The target is a Uma2 family endonuclease from Imperialibacter.

Target sequence: MAATLLKFPERIRFSDDELLEICLANKELRIERDVKGNLIIDSLAGCRTSRFGLKILAQLGNWAEKNSSLGIAFSNGGFILPDGSMKAAPATWVSLEKWSQISGEQKNKFAPITPEFVVEFKSPSDSIPAMKKKMEEWIANGVQLGWLIDPELKKAFIYKPSQPVKEVDSFDFFLDGENVLPGFRLDLSKLI

Starting minibinder: GRRRRNVFTILVPVGDDDDEVKYHTFEFDEDNLDIKEIIKDAKKNGVDDDVIILLLQLFLMKR

Predicted starting complex, target first:
């Protein structure tokens, strides 16, 4: 099932602070903003999807804590991207170099930066074509390494700038953080 | 008279086809809002209560 889209009259736009206020008032909804200013609305994840996300975050979080001099991992943080959209993903990572460039006030809001790394995973209500398009938008906005994980089909898709998408067709493998997350490997077999 | 470009639009996905998304479209004229009728119409056409509440919040924020 696809997300609900809210379109507004041309004269009505919401600032980044107004969008944050809206999201905080509606914590039961996942709200994003597209490049045209429309709101993309989805429901909270079900318990199975939530548990799956926790397993990814546990592995990333353990690595990020041991490598805290390199950057910071986030769960469902919102980012204002260069194209004007606002996106969130279940797991992201931002280098300290980028994180140090924003003000303390901005760190408490949607951050106006692109994470170097994102993980998206497909819930039963998501469509694969829509999730692949979202991954392409992440990459186009400056993400250096992105993973789309489909637990139902036990497939993963690896996105990098200027490279064809690599498919991984079973969960008997690790996904490698490469130069973006040095020494990080996500054990897909633990997500089952 | 004003042009009718003061319309809020909700596109609600319908059906179970993962490859083809169809939408039921709702339009609400800002100038002739009846909140009770908006709620009734949205519920009748399957809009989630949480989305209806969000729409009302957005409208009030910009009025």
């Amino acid at each position: 099932m696809a997300a609900t889209l809210l379109k507004f009259p041309e004269r009505i736009r919401f600032s980044d602070d107004e969008l944050l206020e809206i999201c905080l008032a509606n914590k039961e909804l996942r709200i994003e903003r597209d490049v045209k200013g429309n709101l993309i609305i989805d429901s909270l994840a079900g318990c199975r999807t939530s548990r799956f996300g926790l397993k990814i975050l546990a592995q990333l979080g353990n690595w990020a804590e041991k490598n805290s001099s390199l950057g910071i991992a986030f769960s469902n943080g919102g980012f204002i991207l260069p194209d004007g959209s606002m996106k969130a993903a279940p797991a992201t990572w931002v280098s300290l170099e980028k994180w140090s460039q924003i003000s303390g006030e901005q760190k408490n809001k949607f951050a106006p930066i692109t994470p170097e790394f994102v993980v998206e995973f497909k819930s039963p209500s998501d469509s694969i074509p829509a999730m692949k398009k979202k991954m392409e938008e992440w990459i186009a906005n400056g993400v250096q390494l992105g993973w789309l994980i489909d637990p139902e089909l036990k497939k993963a898709f690896i996105y990098k700038p200027s490279q064809p998408v690599k498919e991984v067709d079973s969960f008997d493998f690790f996904l490698d953080g490469e130069n973006v997350l040095p020494g990080f490997r996500l054990d897909l077999s633990k997500l089952i | 008279g004003r042009r009718r470009r003061n319309v809020f639009t909700i596109l609600v996905p319908v059906g179970d086809d993962d490859d083809e998304v169809k939408y039921h479209t709702f339009e609400f004229d800002e100038d002739n809002l009846d909140i009770k009728e908006i709620i009734k119409d949205a519920k009748k056409n399957g809009v989630d209560d949480d989305v209806i509440i969000l729409l009302l919040q957005l409208f009030l924020m910009k009025r």

All structures and binding outcomes here are computed predictions, and none has been checked by experiment.

## Variant 1

Binder N6 and Q57 hydrogen-bond to target R11 and N26, respectively. Binder K62 touches target I12 and F14, bonds to the R13 backbone and forms a salt bridge with E18. What does N6->D + Q57->Y + K62->A do?

Prediction: Modelled binding is weaker. D6 pairs with target R11, Y57 has no stable contact, and A62 keeps only target I12. Losing the lysine's many interactions is the likeliest cost.

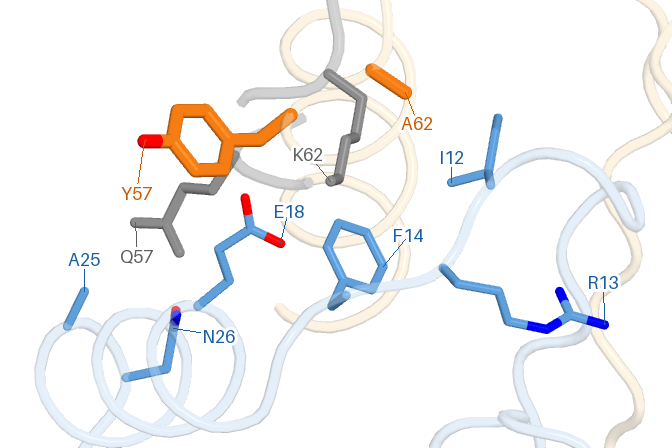
K62->A and Q57->Y near target I12, R13, F14, E18 and N26, with old side chains gray, new ones orange and target residues blue. Dashes in these pictures mark polar contacts in a single prediction; only those that persist from model to model count as bonds in the text.

## Variant 2

Binder R5 grazes target P9, V12 grazes target T4, and Q57 bonds to target N26. How does R5->K + V12->I + Q57->S fare?

Prediction: Computed binding is about the same, so the starting design stays. K5 brushes target P9 and E10, while I12 and S57 have no lasting partners. The glutamine's bond seems dispensable, though a new one between binder D16 and target S127 may compensate.

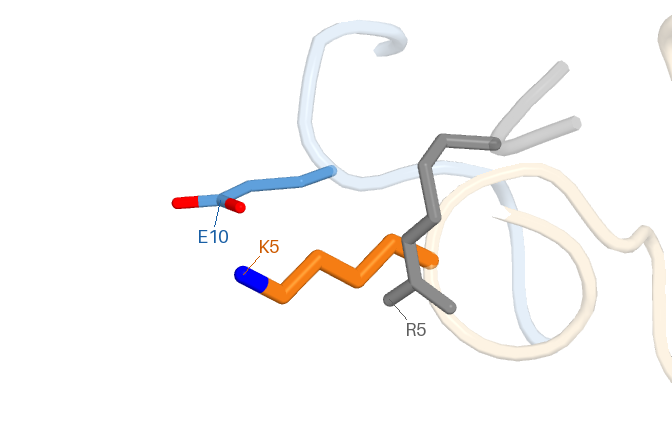
R5->K beside target E10.

## Variant 3

Binder R5 skims target P9, binder F8 rests against target F8, P9 and I12, and binder I53 has no regular contact. What follows from R5->D + F8->I + I53->K?

Prediction: Binding is predicted to be stronger, and all three swaps carry forward. D5 grazes target P9, I8 meets target F8, and K53 brushes target A25 and N26. These sparse contacts do not explain the gain.

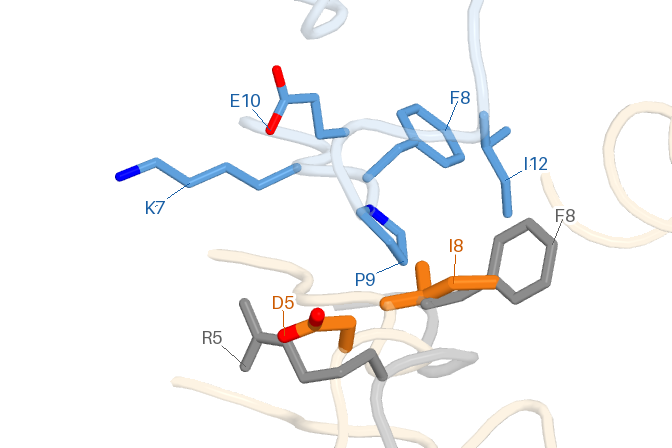
F8->I and R5->D near target F8, P9 and I12.

## Variant 4

Binder V7 grazes target K7, F8 and P9, and D50 lies against target L29 near the like-charged E28. Binder L58 nestles among target F8, F14, I22 and L39. How does V7->M + D50->V + L58->M compare?

Prediction: Expected binding is weaker. Both methionines keep their predecessors' partners, and V50 touches target E28 and L29. A greasy group beside that glutamate, or a more flexible chain at 58, could be responsible.

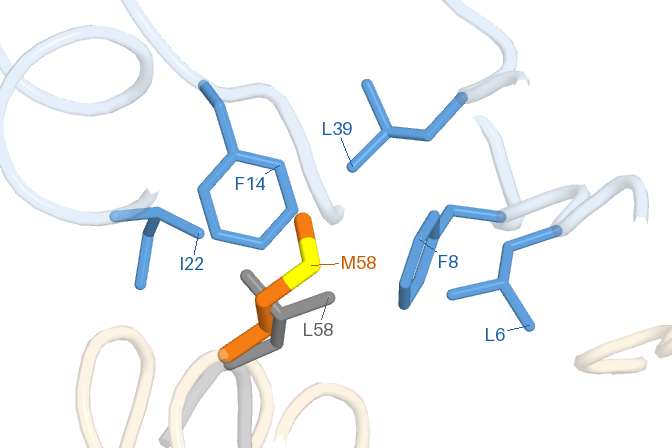
L58->M among target F8, F14, I22 and L39.

## Variant 5

Binder N6 bonds to target R11, and L58 occupies the target's hydrophobic pocket. Binder L11 pairs backbones with target L5 and touches L5 and K7. What happens with N6->E + L11->Y + L58->F?

Prediction: Modelled binding is far weaker. E6 only grazes target R11, Y11 loses the backbone bond, and F58 trades target I22 and L39 for I12. The bulky rings probably disturb both strand pairing and pocket fit.

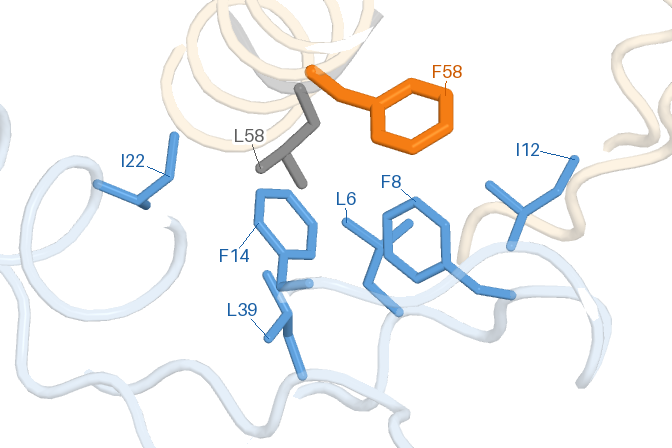
L58->F among target F8, I12, F14, I22 and L39.

## Variant 6

Binder T9 and L11 pair with the backbone of target K7 and L5. On the binder's second helix, L54 contacts target L6, N26, L29, I31 and I41. What about T9->S + L11->I + L54->E?

Prediction: Computed binding is much weaker, with no reliable bound arrangement. Burying a charge at 54 in a largely hydrophobic patch is the probable cause.

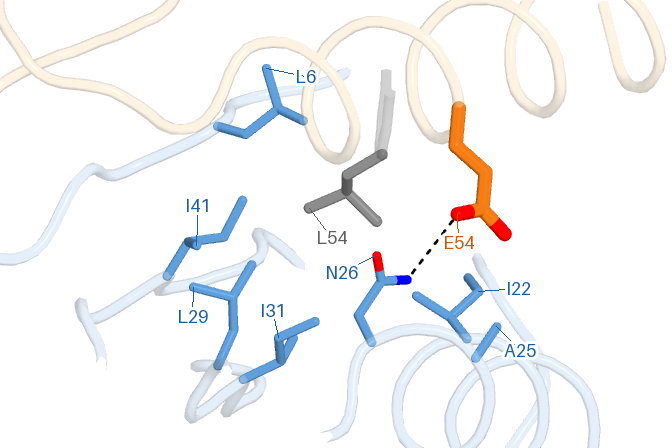
L54->E near target L6, N26, L29, I31 and I41.

## Variant 7

Binder D5 skims target P9, V21 touches target A2, and L58 fills the pocket by target F14. Where does D5->I + V21->A + L58->H lead?

Prediction: Far weaker binding is expected, and the binder cannot be placed with confidence. Polar histidine probably suits the oily pocket poorly, though the other swaps may contribute.

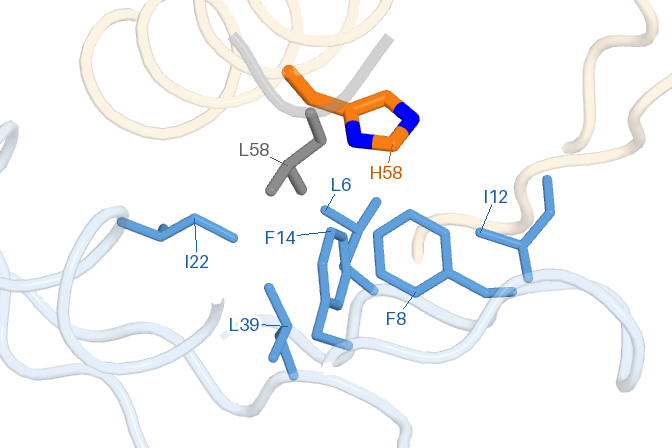
L58->H among target F8, F14, I22 and L39.

## Variant 8

Binder V12 grazes target T4, P13 covers target M1 through T4, and L58 sits in its pocket. What is the effect of V12->I + P13->T + L58->W?

Prediction: Modelled binding is much weaker, and no trustworthy complex emerges. Tryptophan may overfill the pocket, while losing proline may loosen the hold on the target's N-terminus.

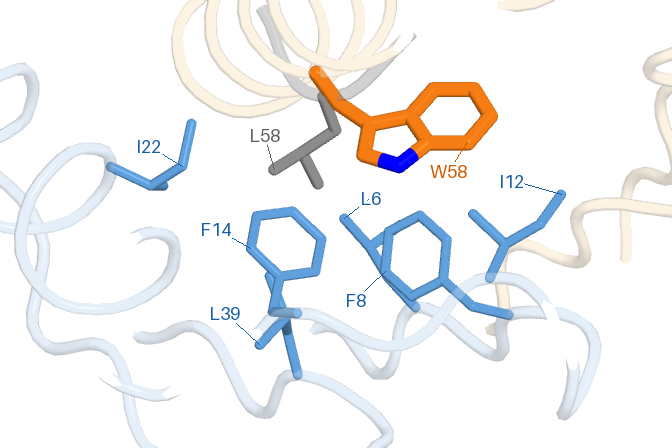
L58->W among target F8, F14, I22 and L39.

## Variant 9

Binder N6 bonds to target R11, T9 pairs with target K7, and D50 sits by target E28 and L29. How does N6->Q + T9->W + D50->I perform?

Prediction: It gives weaker computed binding. Q6 loses its bond, W9 keeps the backbone pairing, and I50 touches target E28 and L29. As in variant 4, a hydrophobic residue at 50 accompanies lost contact between binder L54 and target N26, suggesting that 50 is better left polar.

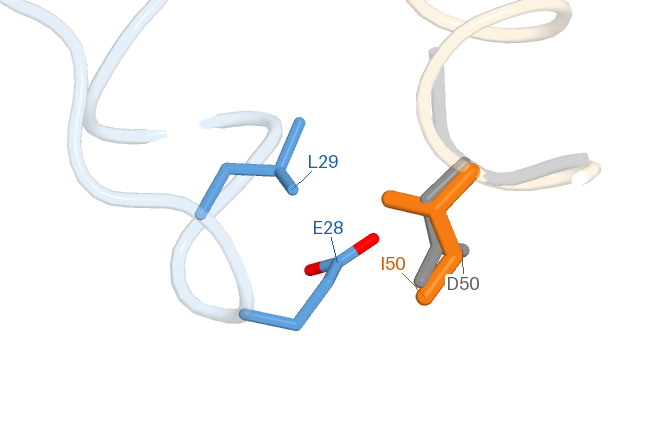
D50->I beside target E28 and L29.

## Variant 10

Binder L11 bonds to the backbone of target L5 and leans on L5 and K7. What does L11->I do alone?

Prediction: Expected binding hardly changes, and leucine stays. I11 keeps both interactions with target L5 but loses K7. This tolerance points away from L11->I as the cause of variant 6's decline.

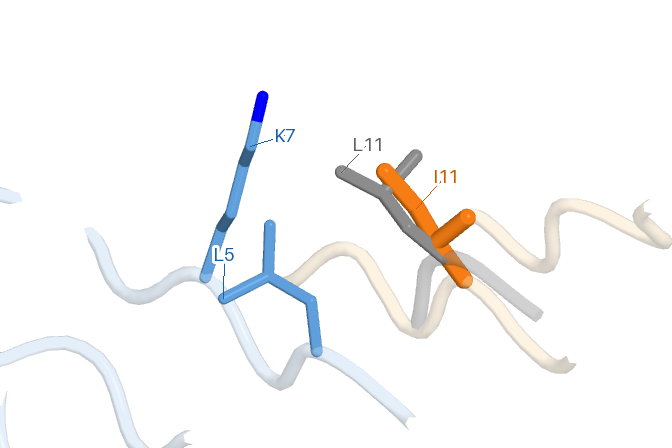
L11->I beside target L5 and K7.

## Variant 11

Binder D19 has no stable partner, D50 adjoins target E28 and L29, and V51 grazes target L29 and I41. What comes of D19->N + D50->S + V51->T?

Prediction: Modelled binding stays about level, and the swaps are dropped. N19 brushes target P129, S50 touches target E28 and L29, and T51 skims target T4 and I41. Position 50 apparently accepts a polar side chain without a charge.

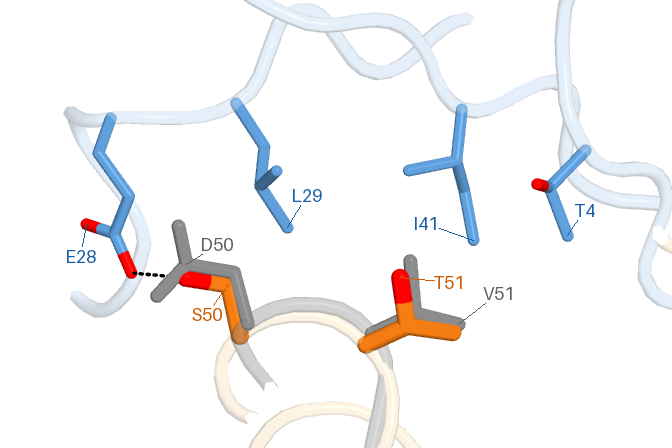
D50->S and V51->T near target T4, E28, L29 and I41.

## Variant 12

Binder I10 rests on target L6, V12 grazes target T4, and K53 brushes target A25 and N26. How does I10->W + V12->T + K53->H turn out?

Prediction: Computed binding is far weaker. The binder shifts, losing its backbone bonds to target L5 and K7. W10 and T12 hold no stable contacts, and H53 only grazes target N26. Tryptophan is probably too large to let the strands pair.

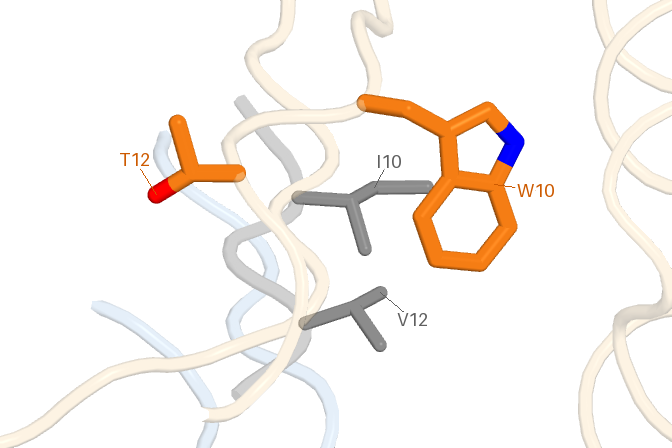
I10->W and V12->T, with the old binder laid onto the new pose and no target residue near enough to draw.

## Variant 13

Binder N6 bonds to target R11, I8 touches target F8, and Y23 skims target A2, A3 and L5. What does N6->Q + I8->V + Y23->L bring?

Prediction: Weaker binding is predicted. Q6 only brushes target P9, V8 still meets target F8, and L23 loses contact. The smaller side chains at 8 and 23 may support the interface less well, since binder P13 and V21 also lose contacts near the target's N-terminus.

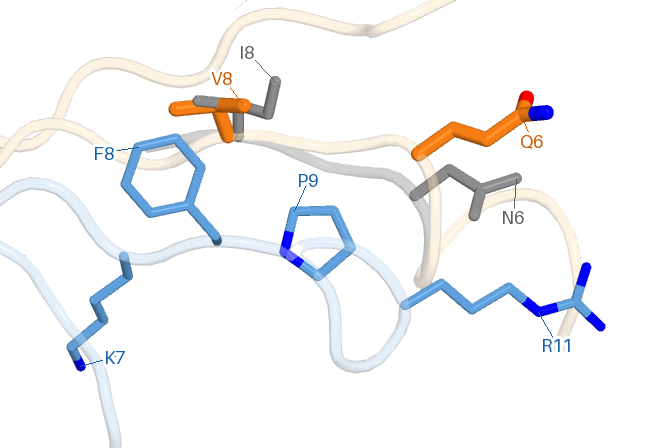
I8->V and N6->Q near target F8, P9 and R11.

## Variant 14

Binder I8 lies against target F8, L11 pairs with target L5, and Q57 bonds to target N26. What results from I8->E + L11->M + Q57->L?

Prediction: Expected binding is much weaker, leaving no dependable placement. Positions 11 and 57 tolerate some other swaps, so suspicion falls mainly on the new charge beside the ring of target F8.

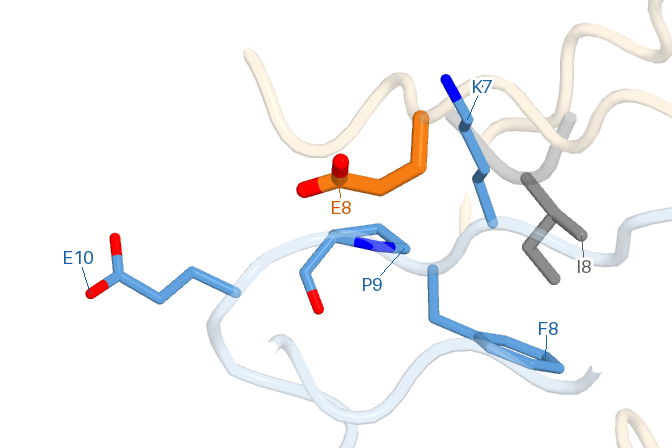
I8->E near target K7, F8, P9 and E10, with the variant laid onto the earlier design's pose.

## Variant 15

Binder D5 grazes target P9, D16 touches target M1, and K53 skims target A25 and N26. How does D5->F + D16->M + K53->F compare?

Prediction: Modelled binding is similar, and nothing carries forward. F5 has no regular partner, M16 reaches target S125 and D126, and F53 brushes target N26. These peripheral sites seem to offer little hydrophobic surface to bury.

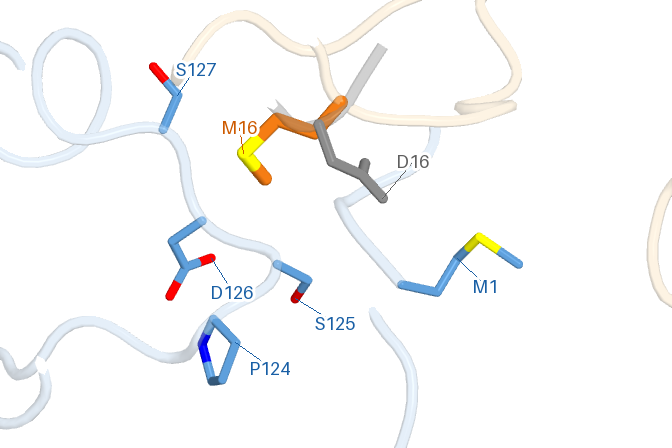
D16->M near target M1, S125 and D126.

## Variant 16

Binder N6 hydrogen-bonds from a loop to target R11. What happens with N6->A alone?

Prediction: Computed binding is essentially unchanged, and asparagine stays. A6 merely grazes target P9, so losing that bond is unlikely to explain variants 5, 9 and 13 by itself.

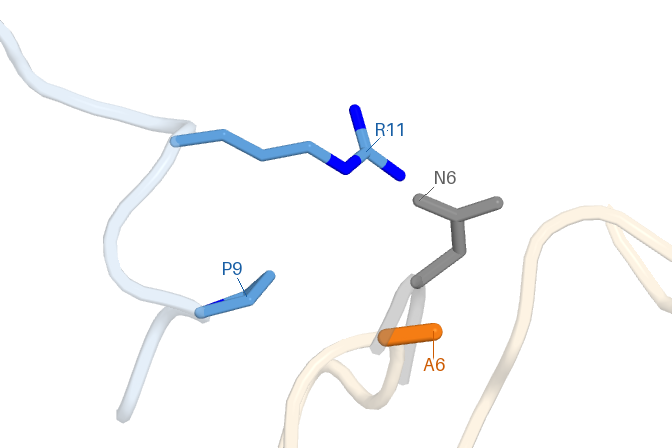
N6->A beside target P9 and R11.

## Variant 17

Binder E30, in a loop, forms a salt bridge with target R11 and touches I12. What does E30->I do?

Prediction: Predicted binding is stronger, making this the best design so far. I30 gives up the bridge and keeps target I12. A nonpolar neighbor for that isoleucine is apparently worth more than the charge pair.

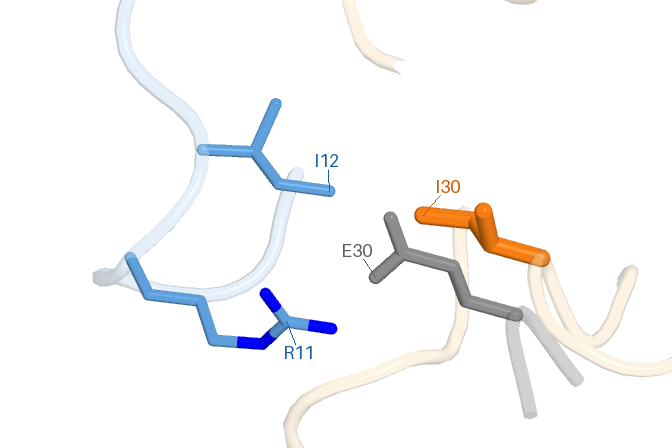
E30->I beside target R11 and I12.

## Variant 18

Binder R4 skims target P9, V7 grazes target K7 and P9, and I10 rests on target L6. How does R4->P + V7->I + I10->L fare?

Prediction: Stronger binding is computed, and the swaps are kept. All three retain their partners, while binder I8 gains target I12 and binder K53 forms a salt bridge with target E28. The binder may seat more snugly, but no single swap can be credited.

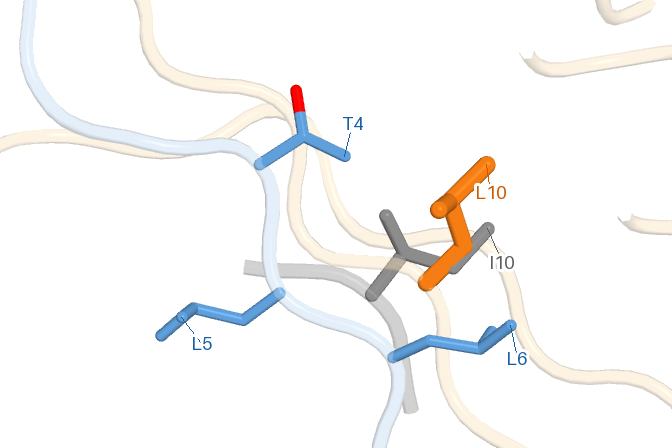
I10->L beside target T4, L5 and L6.

## What this target wants

Variant 18 is the best overall, with a confidently modelled interface and far stronger predicted binding than the start. It carries R4->P + R5->D + V7->I + F8->I + I10->L + E30->I + I53->K.

Final design: GRRPDNIITLLVPVGDDDDEVKYHTFEFDIDNLDIKEIIKDAKKNGVDDDVIKLLLQLFLMKR

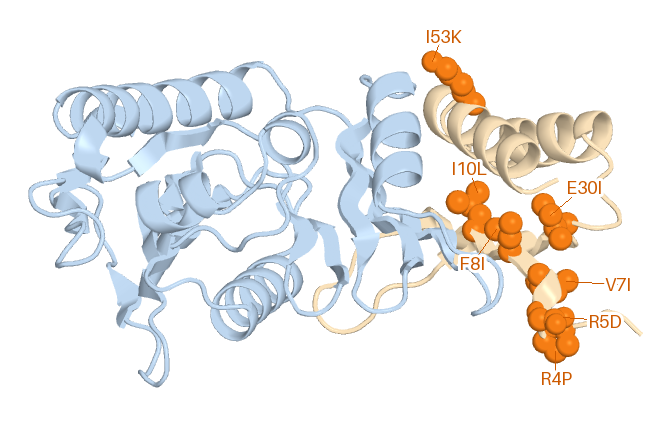
The final complex, with the target pale blue, the binder pale orange and side chains that differ from the start as orange spheres.

The predictions favor a binder strand whose positions 9 and 11 pair with the backbone of target K7 and L5. Medium aliphatic side chains suit binder positions 8, 10 and 11, with P13 against the target's N-terminus and I30 against target I12.

On the helix, they favor leucines at 54 and 58 for the target's hydrophobic surface, with binder M61 and K62 meeting target F14 and E18. Position 50 appears best kept polar. In the final model, binder D5 and K53 complement the charges of target R11 and E28, although neither swap is tested alone.

The changes to avoid, all inferred from combined swaps, are negative charges at binder positions 8 and 54 and rings at 10, 11 and 58.